Designing a nanobody against a phage major head subunit gpT-like protein

The target is a phage major head subunit gpT-like protein from Verrucomicrobiaceae, or possibly one domain of it.

Target sequence: MSAIHKALIEAIVYLVVAEGSDDRKDDDVRALESVFAELGRATSNELDCLFAAVRAELKETQNPARVDALESIIDSLSD

Starting nanobody: QVQLQESGGGLVQPGGSLRLSCAASGTDSPLLILGWYRQAPGKERELVASINERGRTKYAESVEGRFTISRDNVKNTLYLQMNSLKPEDTAMYYCRDKVDNSWGQGTQVTVSS

Co-folded model of the target and the binder:
């Protein structure tokens, strides 16, 4: 797995599962929306590579919050 | 590679109900994210509903409140209960494994007087 893909995945997971004050949650949502907006401009090949990395992470974890975050990457970008 | 087979389509009057089934085979791994899609003639294929392995669901706005997606993890089967059917629900319905990006062959639903 590329270090770039791992770093991106961990940043997204952090933003999805992070807890905090209402102000922090609003900031995290805006950051996440910005990340997905940029990923929405990615080529099909770039998304295929990212999805392969996400699938590999799904095989390595049973943590429910992390699984939900990883699945949201696929759901948000595949439709 | 997952093999998916839809069934349960047919002809129904407006206001009627149908239950679609999708049987999955060809894998030992758990199916994580499954979805129903539909394509009406001359239109693009659209998401109808999806469900993850824990039962978290999403619905298209046009079907929310009328359709219910569910799954049976013991039988490896995905379901779509369609109530209060309208003529605009007429389409070919496909099931999909979103993680494997596998599609079934489709089952026709026709809502007509």
């Amino acid at each position: 797995m590329s270090a770039i893909h791992k770093a991106l995945i961990e940043a997204i997971v952090y933003l999805v599962v992070a807890e905090g004050s209402d102000d922090r949650k609003d900031d995290d949502v805006r950051a996440l929306e910005s990340v997905f907006a940029e990923l929405g401009r990615a080529t099909s090949n770039e998304l295929d590579c990212l999805f392969a990395a996400v699938r590999a992470e799904l095989k390595e974890t049973q943590n429910p919050a992390r699984v939900d975050a990883l699945e949201s990457i696929i759901d948000s970008l595949s439709d | 590679q997952v093999q998916l087979q839809e069934s349960g389509g047919g002809l129904v009057q407006p206001g009627g109900s149908l239950r679609l089934s999708c049987a999955a085979s060809g894998t030992d791994s758990p199916l994580l994210i499954l979805g129903w899609y539909r394509q009406a003639p001359g239109k693009e294929r659209e998401l109808v509903a999806s469900i993850n392995e824990r039962g978290r669901t999403k619905y298209a706005e046009s079907v929310e409140g009328r359709f219910t997606i569910s799954r049976d993890n013991v039988k490896n089967t995905l379901y779509l209960q369609m109530n209060s059917l309208k003529p605009e629900d007429t389409a070919m319905y496909y099931c999909r494994d979103k993680v494997d990006n596998s599609w079934g062959q489709g089952t026709q639903v026709t809502v007509s007087s």

The site is a mostly helical stretch of the target from R55 to D79. It includes acidic D68, E71, D75 and D79, hydrophobic L58, V67 and I74, and basic R55 and K59.

All structures and effects here come from computation, and none from experiment. Residues are numbered sequentially along each chain, not by an antibody scheme. Each trial makes its swaps in the baseline, the best design so far. The first baseline is the starting nanobody, which has no reliable pose on the target.

Trial 1. What does I33L, in the binder's CDR1, do? Prediction: The effect is positive. The nanobody now takes up a definite position, with its L33 against target E71. Leucine is the same size as isoleucine but branches farther from the backbone, which may let it fit better against the helix. I33L enters the baseline.

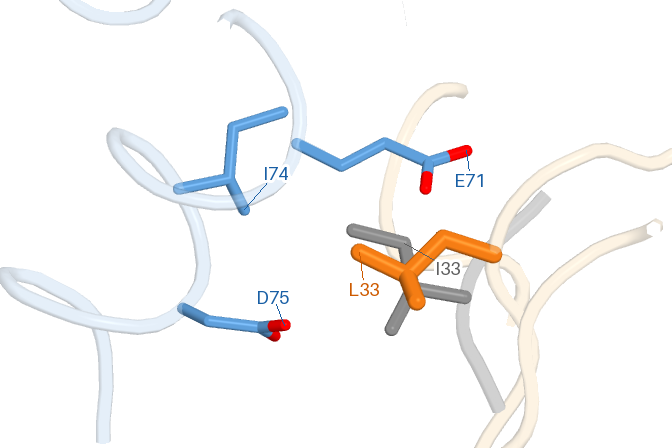
Close-up of I33L with target E71, I74 and D75, showing the old side chain in gray, the new one in orange and target residues in blue. Dashes in these pictures mark polar contacts in a single prediction; the text goes by what most predictions agree on, which may be fewer bonds.

Trial 2. How does the CDR2 pair N52R/K58N fare? Prediction: The effect is strongly negative. In the baseline, binder N52 hydrogen-bonds to target E71, and binder K58 forms a salt bridge with target D75. The variant cannot be placed reliably. Crowding by arginine or loss of the lysine's charge could be responsible, and this trial cannot separate them. Neither swap is kept.

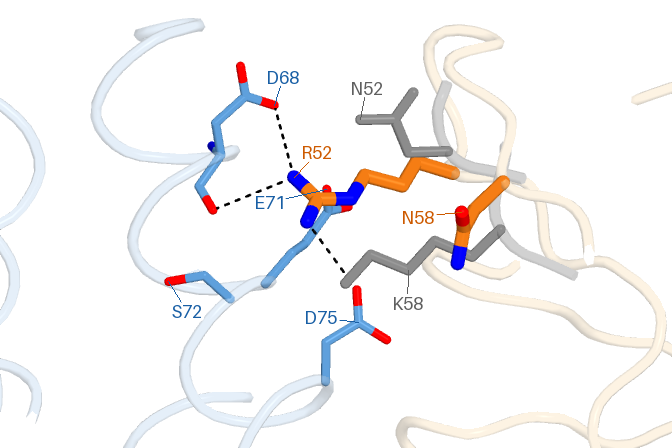
N52R/K58N, shown with target D68, E71, S72 and D75.

Trial 3. What about the single CDR2 swap N52I? Prediction: It has a large negative effect. Isoleucine cannot make asparagine's hydrogen bond to target E71, and no dependable pose remains. A branched, hydrophobic side chain may be a poor fit for this polar spot. The baseline stands.

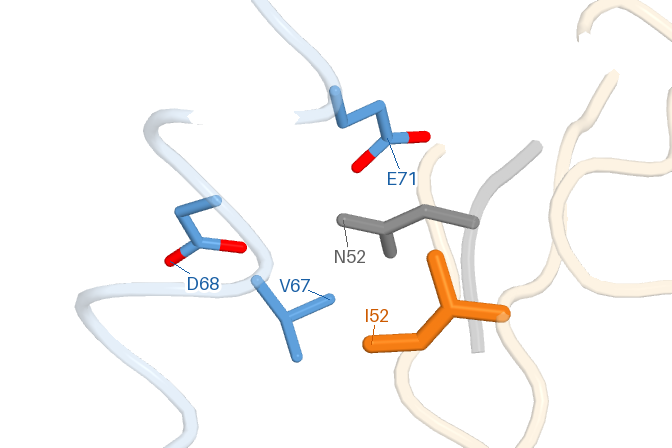
N52I beside target V67, D68 and E71.

Trial 4. What follows from K98L in CDR3? Prediction: The result is positive. Binder K98 forms salt bridges with target D75 and D79, whereas L98 rests against target I74 and D75 and makes a backbone hydrogen bond to target R55. Binder L33 also reaches I74 and D75, and binder S50 gains a hydrogen bond to D75. Binder Y37 loses its bond to D79, while binder E53 is no longer near the like charge of target D68. Closer packing appears to outweigh the lost salt bridges. K98L is carried forward.

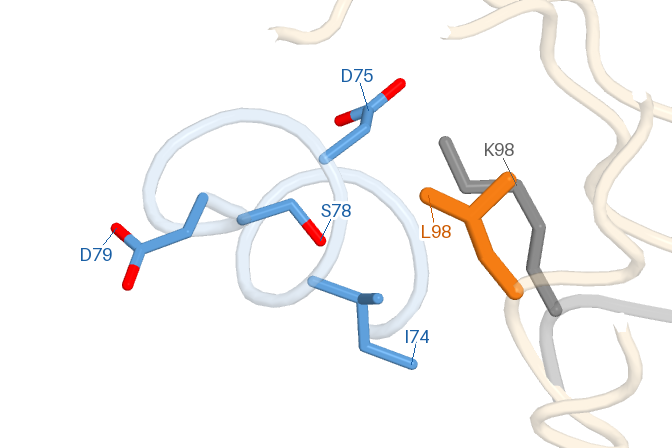
K98L with target I74, D75, S78 and D79.

Trial 5. Does D100E, also in CDR3, make a difference? Prediction: The effect is essentially neutral. Neither aspartate nor the longer glutamate holds a lasting contact with the target, which probably explains why the extra length matters so little. The baseline keeps D100.

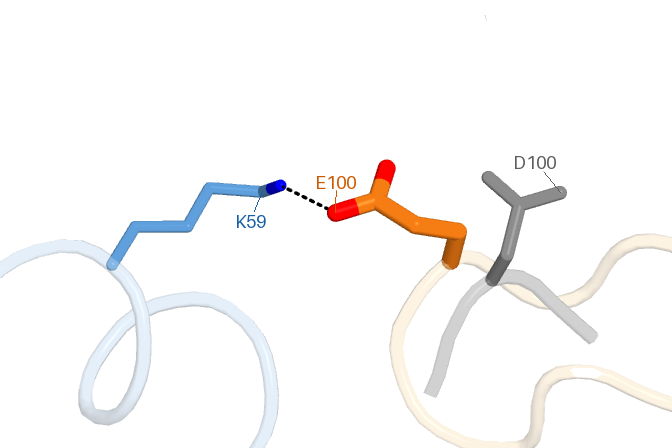
D100E, shown with target K59.

Trial 6. What happens with L32H in CDR1? Prediction: The outcome is strongly negative. Binder L32 only grazes target E71, while histidine lies against it and forms a hydrogen bond. However, binder L33 loses its packing against E71, and binder R56 loses its salt bridge to target D75. These losses seem to outweigh both the new bond and the end of a like-charge approach between binder R96 and target R55. The baseline is unchanged.

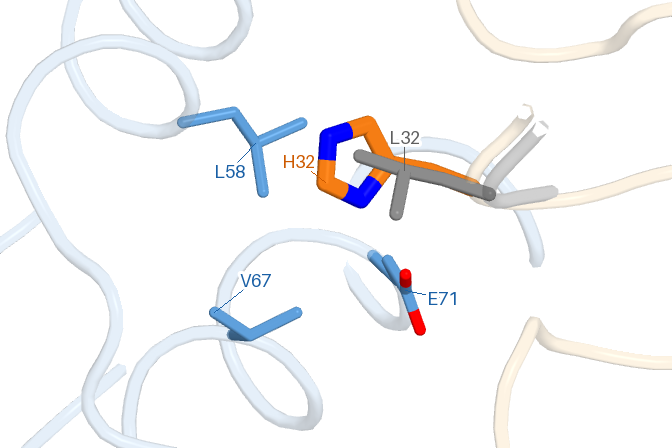
L32H among target L58, V67 and E71.

Trial 7. How does E53S/D100E, spanning CDR2 and CDR3, compare? Prediction: Together the swaps have a positive effect. Binder E53 puts a negative charge near target E71, whereas serine hydrogen-bonds to E71 through both backbone and side chain. Binder L32 now packs against target L58 and E71, and binder L33 trades packing against E71 for a backbone hydrogen bond. Contacts lapse between binder R54 and target P64, and between binder L98 and target D75. Since binder E100 still has no stable partner and D100E alone is neutral, relief of repulsion by E53S is the likely cause. Both swaps join the baseline.

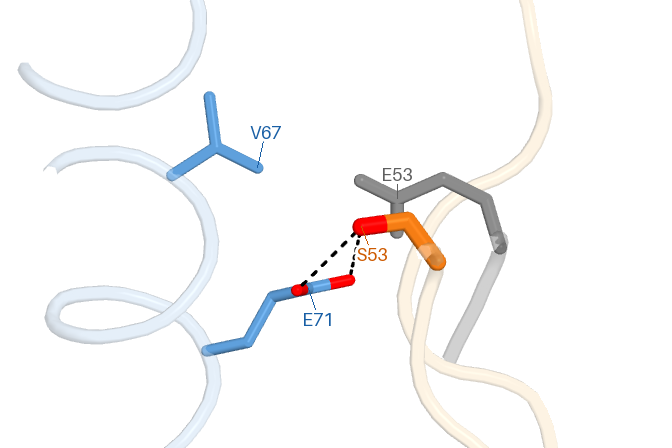
E53S next to target V67 and E71.

Trial 8. What does L98I do in CDR3? Prediction: Its effect is sharply negative. Binder L98 touches target I74 and makes a backbone hydrogen bond to target R55, but with isoleucine the nanobody has no convincing placement. Branching next to the backbone may disturb the loop or its packing, so hydrophobicity alone seems insufficient. L98 stays.

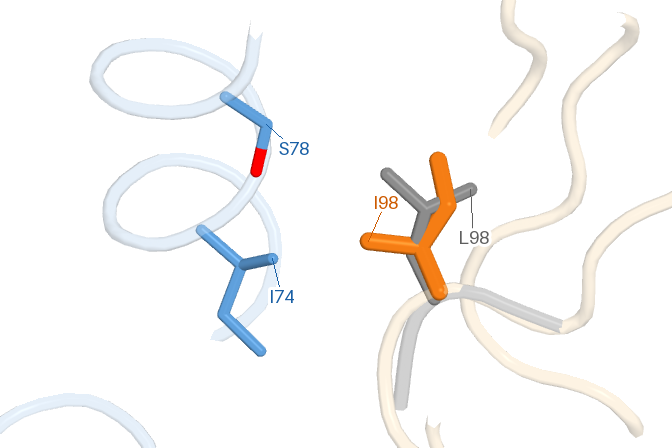
L98I with target I74 and S78, the variant overlaid on the earlier design's pose.

Trial 9. What comes of R54K/E100Y, in CDR2 and CDR3? Prediction: The effect is negative. In the baseline, binder R54 lies against target D68 and binder E100 has no regular partner. The variant sits differently: its K54 forms a salt bridge with target D79 and a hydrogen bond to the backbone of target L77, and its Y100 meets target V29 and L32. Because the whole pose changes, neither swap can be singled out. Both are dropped.

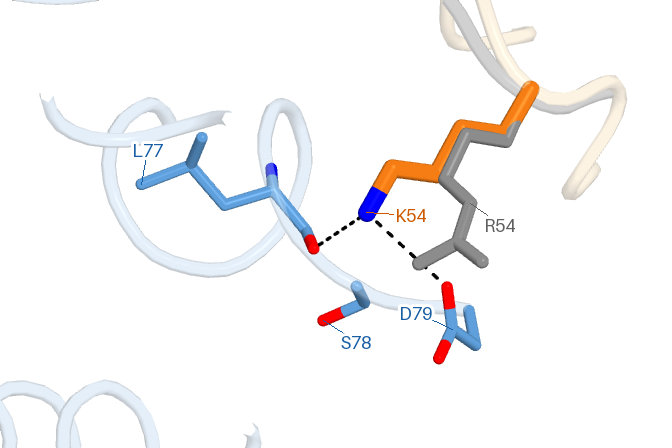
R54K with target L77, S78 and D79, the old binder overlaid on the new pose.

Trial 10. And S50K/E100M, in the same two loops? Prediction: This pair is strongly negative. At binder position 50, a hydrogen bond to target D75 becomes a salt bridge. Position 100, previously unengaged, now packs against target V29 and L32, and the pose again differs. A hydrophobic residue there may favor that other patch, or lysine may be too long for the serine's place. The baseline holds.

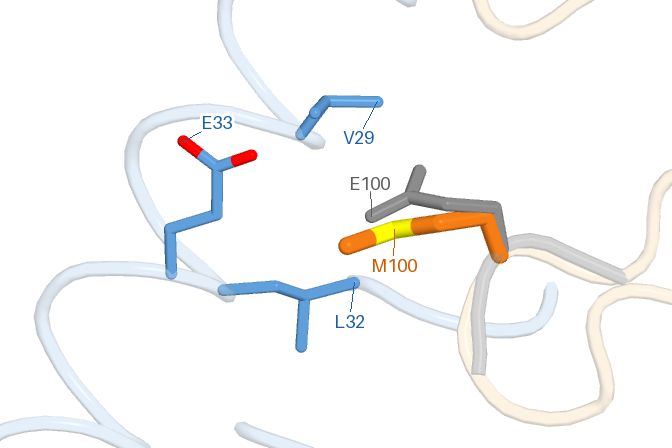
E100M with target V29, L32 and E33, the old binder overlaid on the new pose.

Trial 11. How does the design respond to S53H in CDR2? Prediction: There is a large negative effect. Histidine still hydrogen-bonds to target E71, but the backbone bonds to E71 from binder positions 53 and 33 disappear, as does packing by binder N52. The salt bridge to target D68 passes from binder R56 to R54, and binder L32 picks up target V67. The larger ring probably disrupts the close fit around E71. S53 is retained.

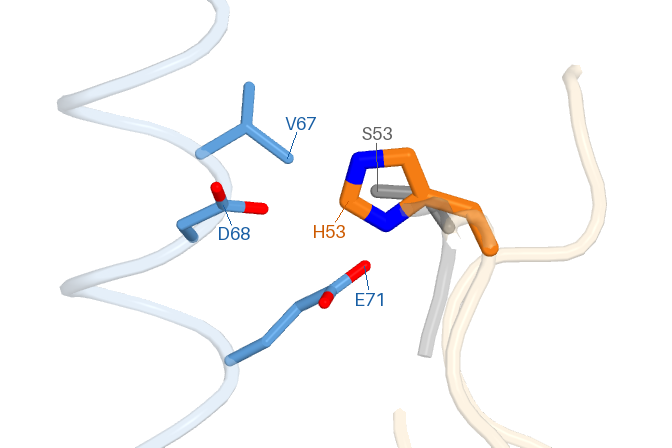
S53H alongside target V67, D68 and E71.

Trial 12. What is the effect of S53F/N101G, in CDR2 and CDR3? Prediction: It is strongly negative. No trustworthy pose emerges. Phenylalanine lacks the hydroxyl that binder S53 offers target E71, and glycine may loosen CDR3 where binder N101 only brushes target R55. Too much bulk at position 53 would agree with trial 11, though N101G may contribute. Neither swap is adopted.

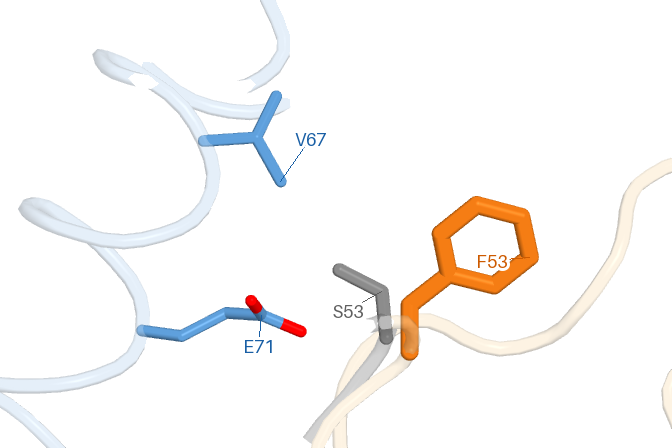
S53F with target V67 and E71, the variant overlaid on the earlier design's pose.

Trial 13. Where does L32M, in CDR1, lead? Prediction: The result is heavily negative. Leucine contacts target L58 and E71, while methionine keeps only L58. Binder L33 also loses its backbone bond to E71, and binder framework residue L47 comes away from target D79. The flexible, unbranched side chain may support CDR1 less well, with consequences across the interface. The swap is set aside.

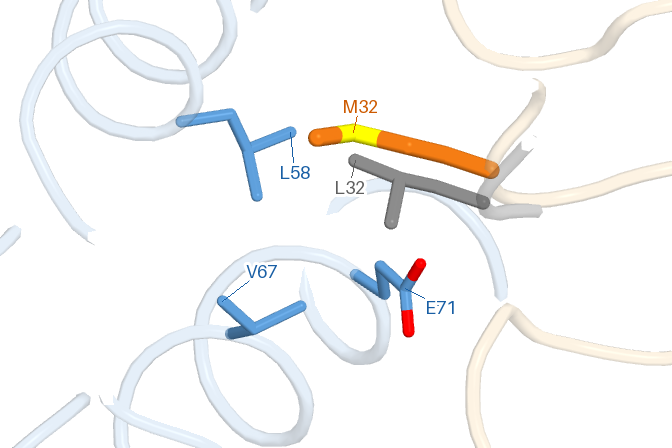
L32M, shown with target L58, V67 and E71.

Trial 14. How does R56K/V99Y, in CDR2 and CDR3, turn out? Prediction: The effect is large and negative. Binder R56 forms salt bridges with target D68 and D75, while binder V99 packs against target L58 and makes a backbone hydrogen bond to target R55. After the swaps, the pose is uncertain. Lysine may not span the acids as arginine does, or tyrosine may be too big for the valine's space. The baseline remains.

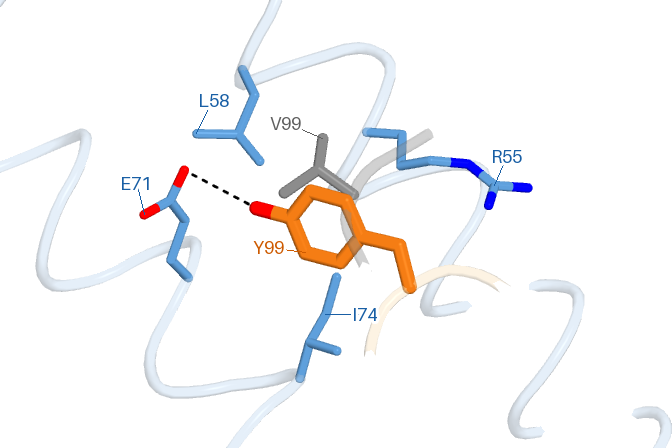
V99Y amid target R55, L58, E71 and I74.

Trial 15. What if L33I restores the starting residue in CDR1? Prediction: The reversal is strongly negative. Binder L33 lies against target I74 and D75 and bonds through its backbone to target E71. With isoleucine, no reliable pose is found despite the other swaps gathered since trial 1, which suggests that leucine's shape matters. L33 stays.

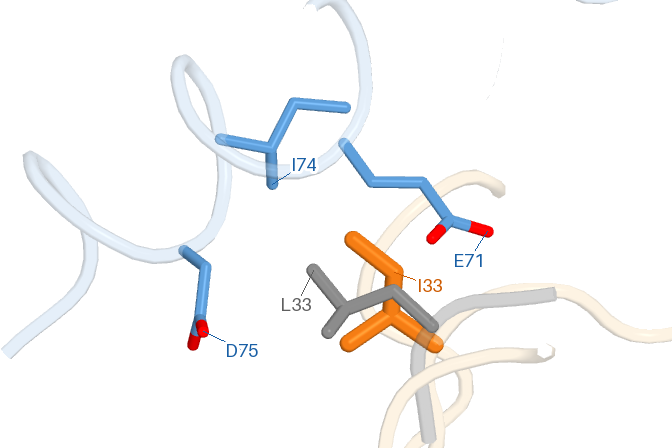
L33I beside target E71, I74 and D75.

Trial 16. What does L32H/N52S, in CDR1 and CDR2, bring? Prediction: The combined effect is positive. Binder H32 packs against target L58 and E71, as leucine does. Binder S52 only skims target D68 and E71, giving up asparagine's hydrogen bonds to them. Meanwhile binder L33 regains packing against E71, and binder R56 adds a hydrogen bond to the backbone of D68 and contact with target S72. The smaller serine may let its neighbors settle closer. L32H is strongly negative in trial 6, but the baseline has since gained E53S/D100E, so the difference cannot be assigned to N52S alone. Both swaps are kept.

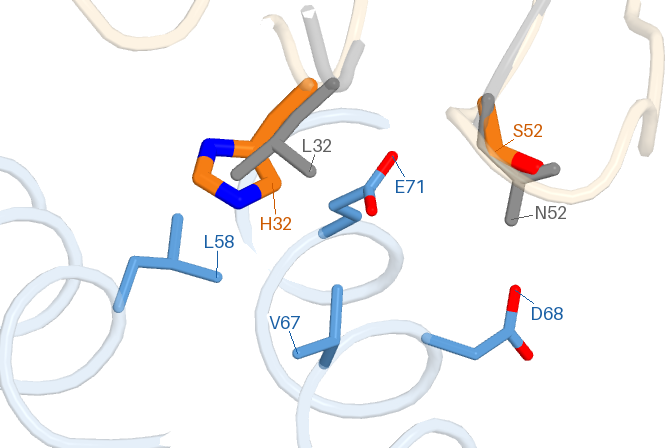
L32H/N52S with target L58, V67, D68 and E71.

The best design overall comes from trial 16 and carries L32H/I33L/N52S/E53S/K98L/D100E. Relative to the start, the predicted effect is strongly positive, and the interface is modelled with confidence.

Final nanobody: QVQLQESGGGLVQPGGSLRLSCAASGTDSPLHLLGWYRQAPGKERELVASISSRGRTKYAESVEGRFTISRDNVKNTLYLQMNSLKPEDTAMYYCRDLVENSWGQGTQVTVSS

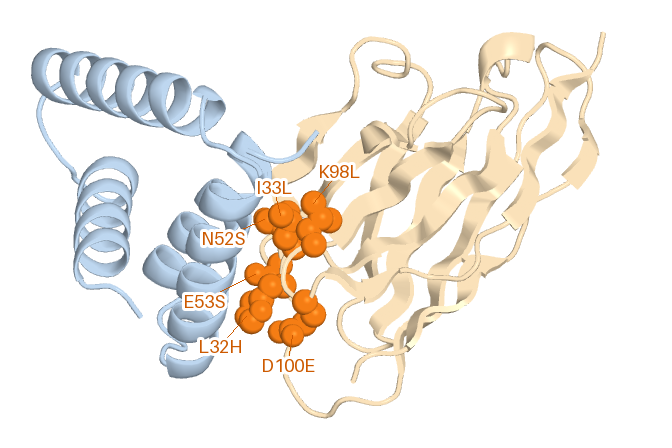
The whole final complex, with the target in pale blue, the binder in pale orange and side chains that differ from the start as orange spheres.

The predictions favor a binder that fits closely around target E71 and D75. In CDR1, they prefer leucine at position 33, lying across target E71, I74 and D75. Binder position 32 does best touching both target L58 and E71, with histidine favored only in the final combination. In CDR2 they favor small polar residues: binder S50 bonds to D75, S53 bonds to E71, and S52 may leave room for its neighbors.

Basic side chains meet the acidic surface, with binder R54 against target D68, binder R56 bridging D68 and D75, and binder K58 pairing with D75. Framework residues Y37 and L47 rest on target D79. In CDR3, V99 covers target R55, L58 and I74, and E100 touches R55. Leucine is preferred at binder position 98, although the final contacts do not explain why.

The predictions argue against isoleucine at binder positions 33, 52 and 98, methionine at 32, and an acid or a bulky ring at 53. Large hydrophobic residues at 100 are suspect too, though tested only in pairs. A new hydrogen bond or salt bridge is not enough by itself, and each swap is best judged by what happens across the whole interface.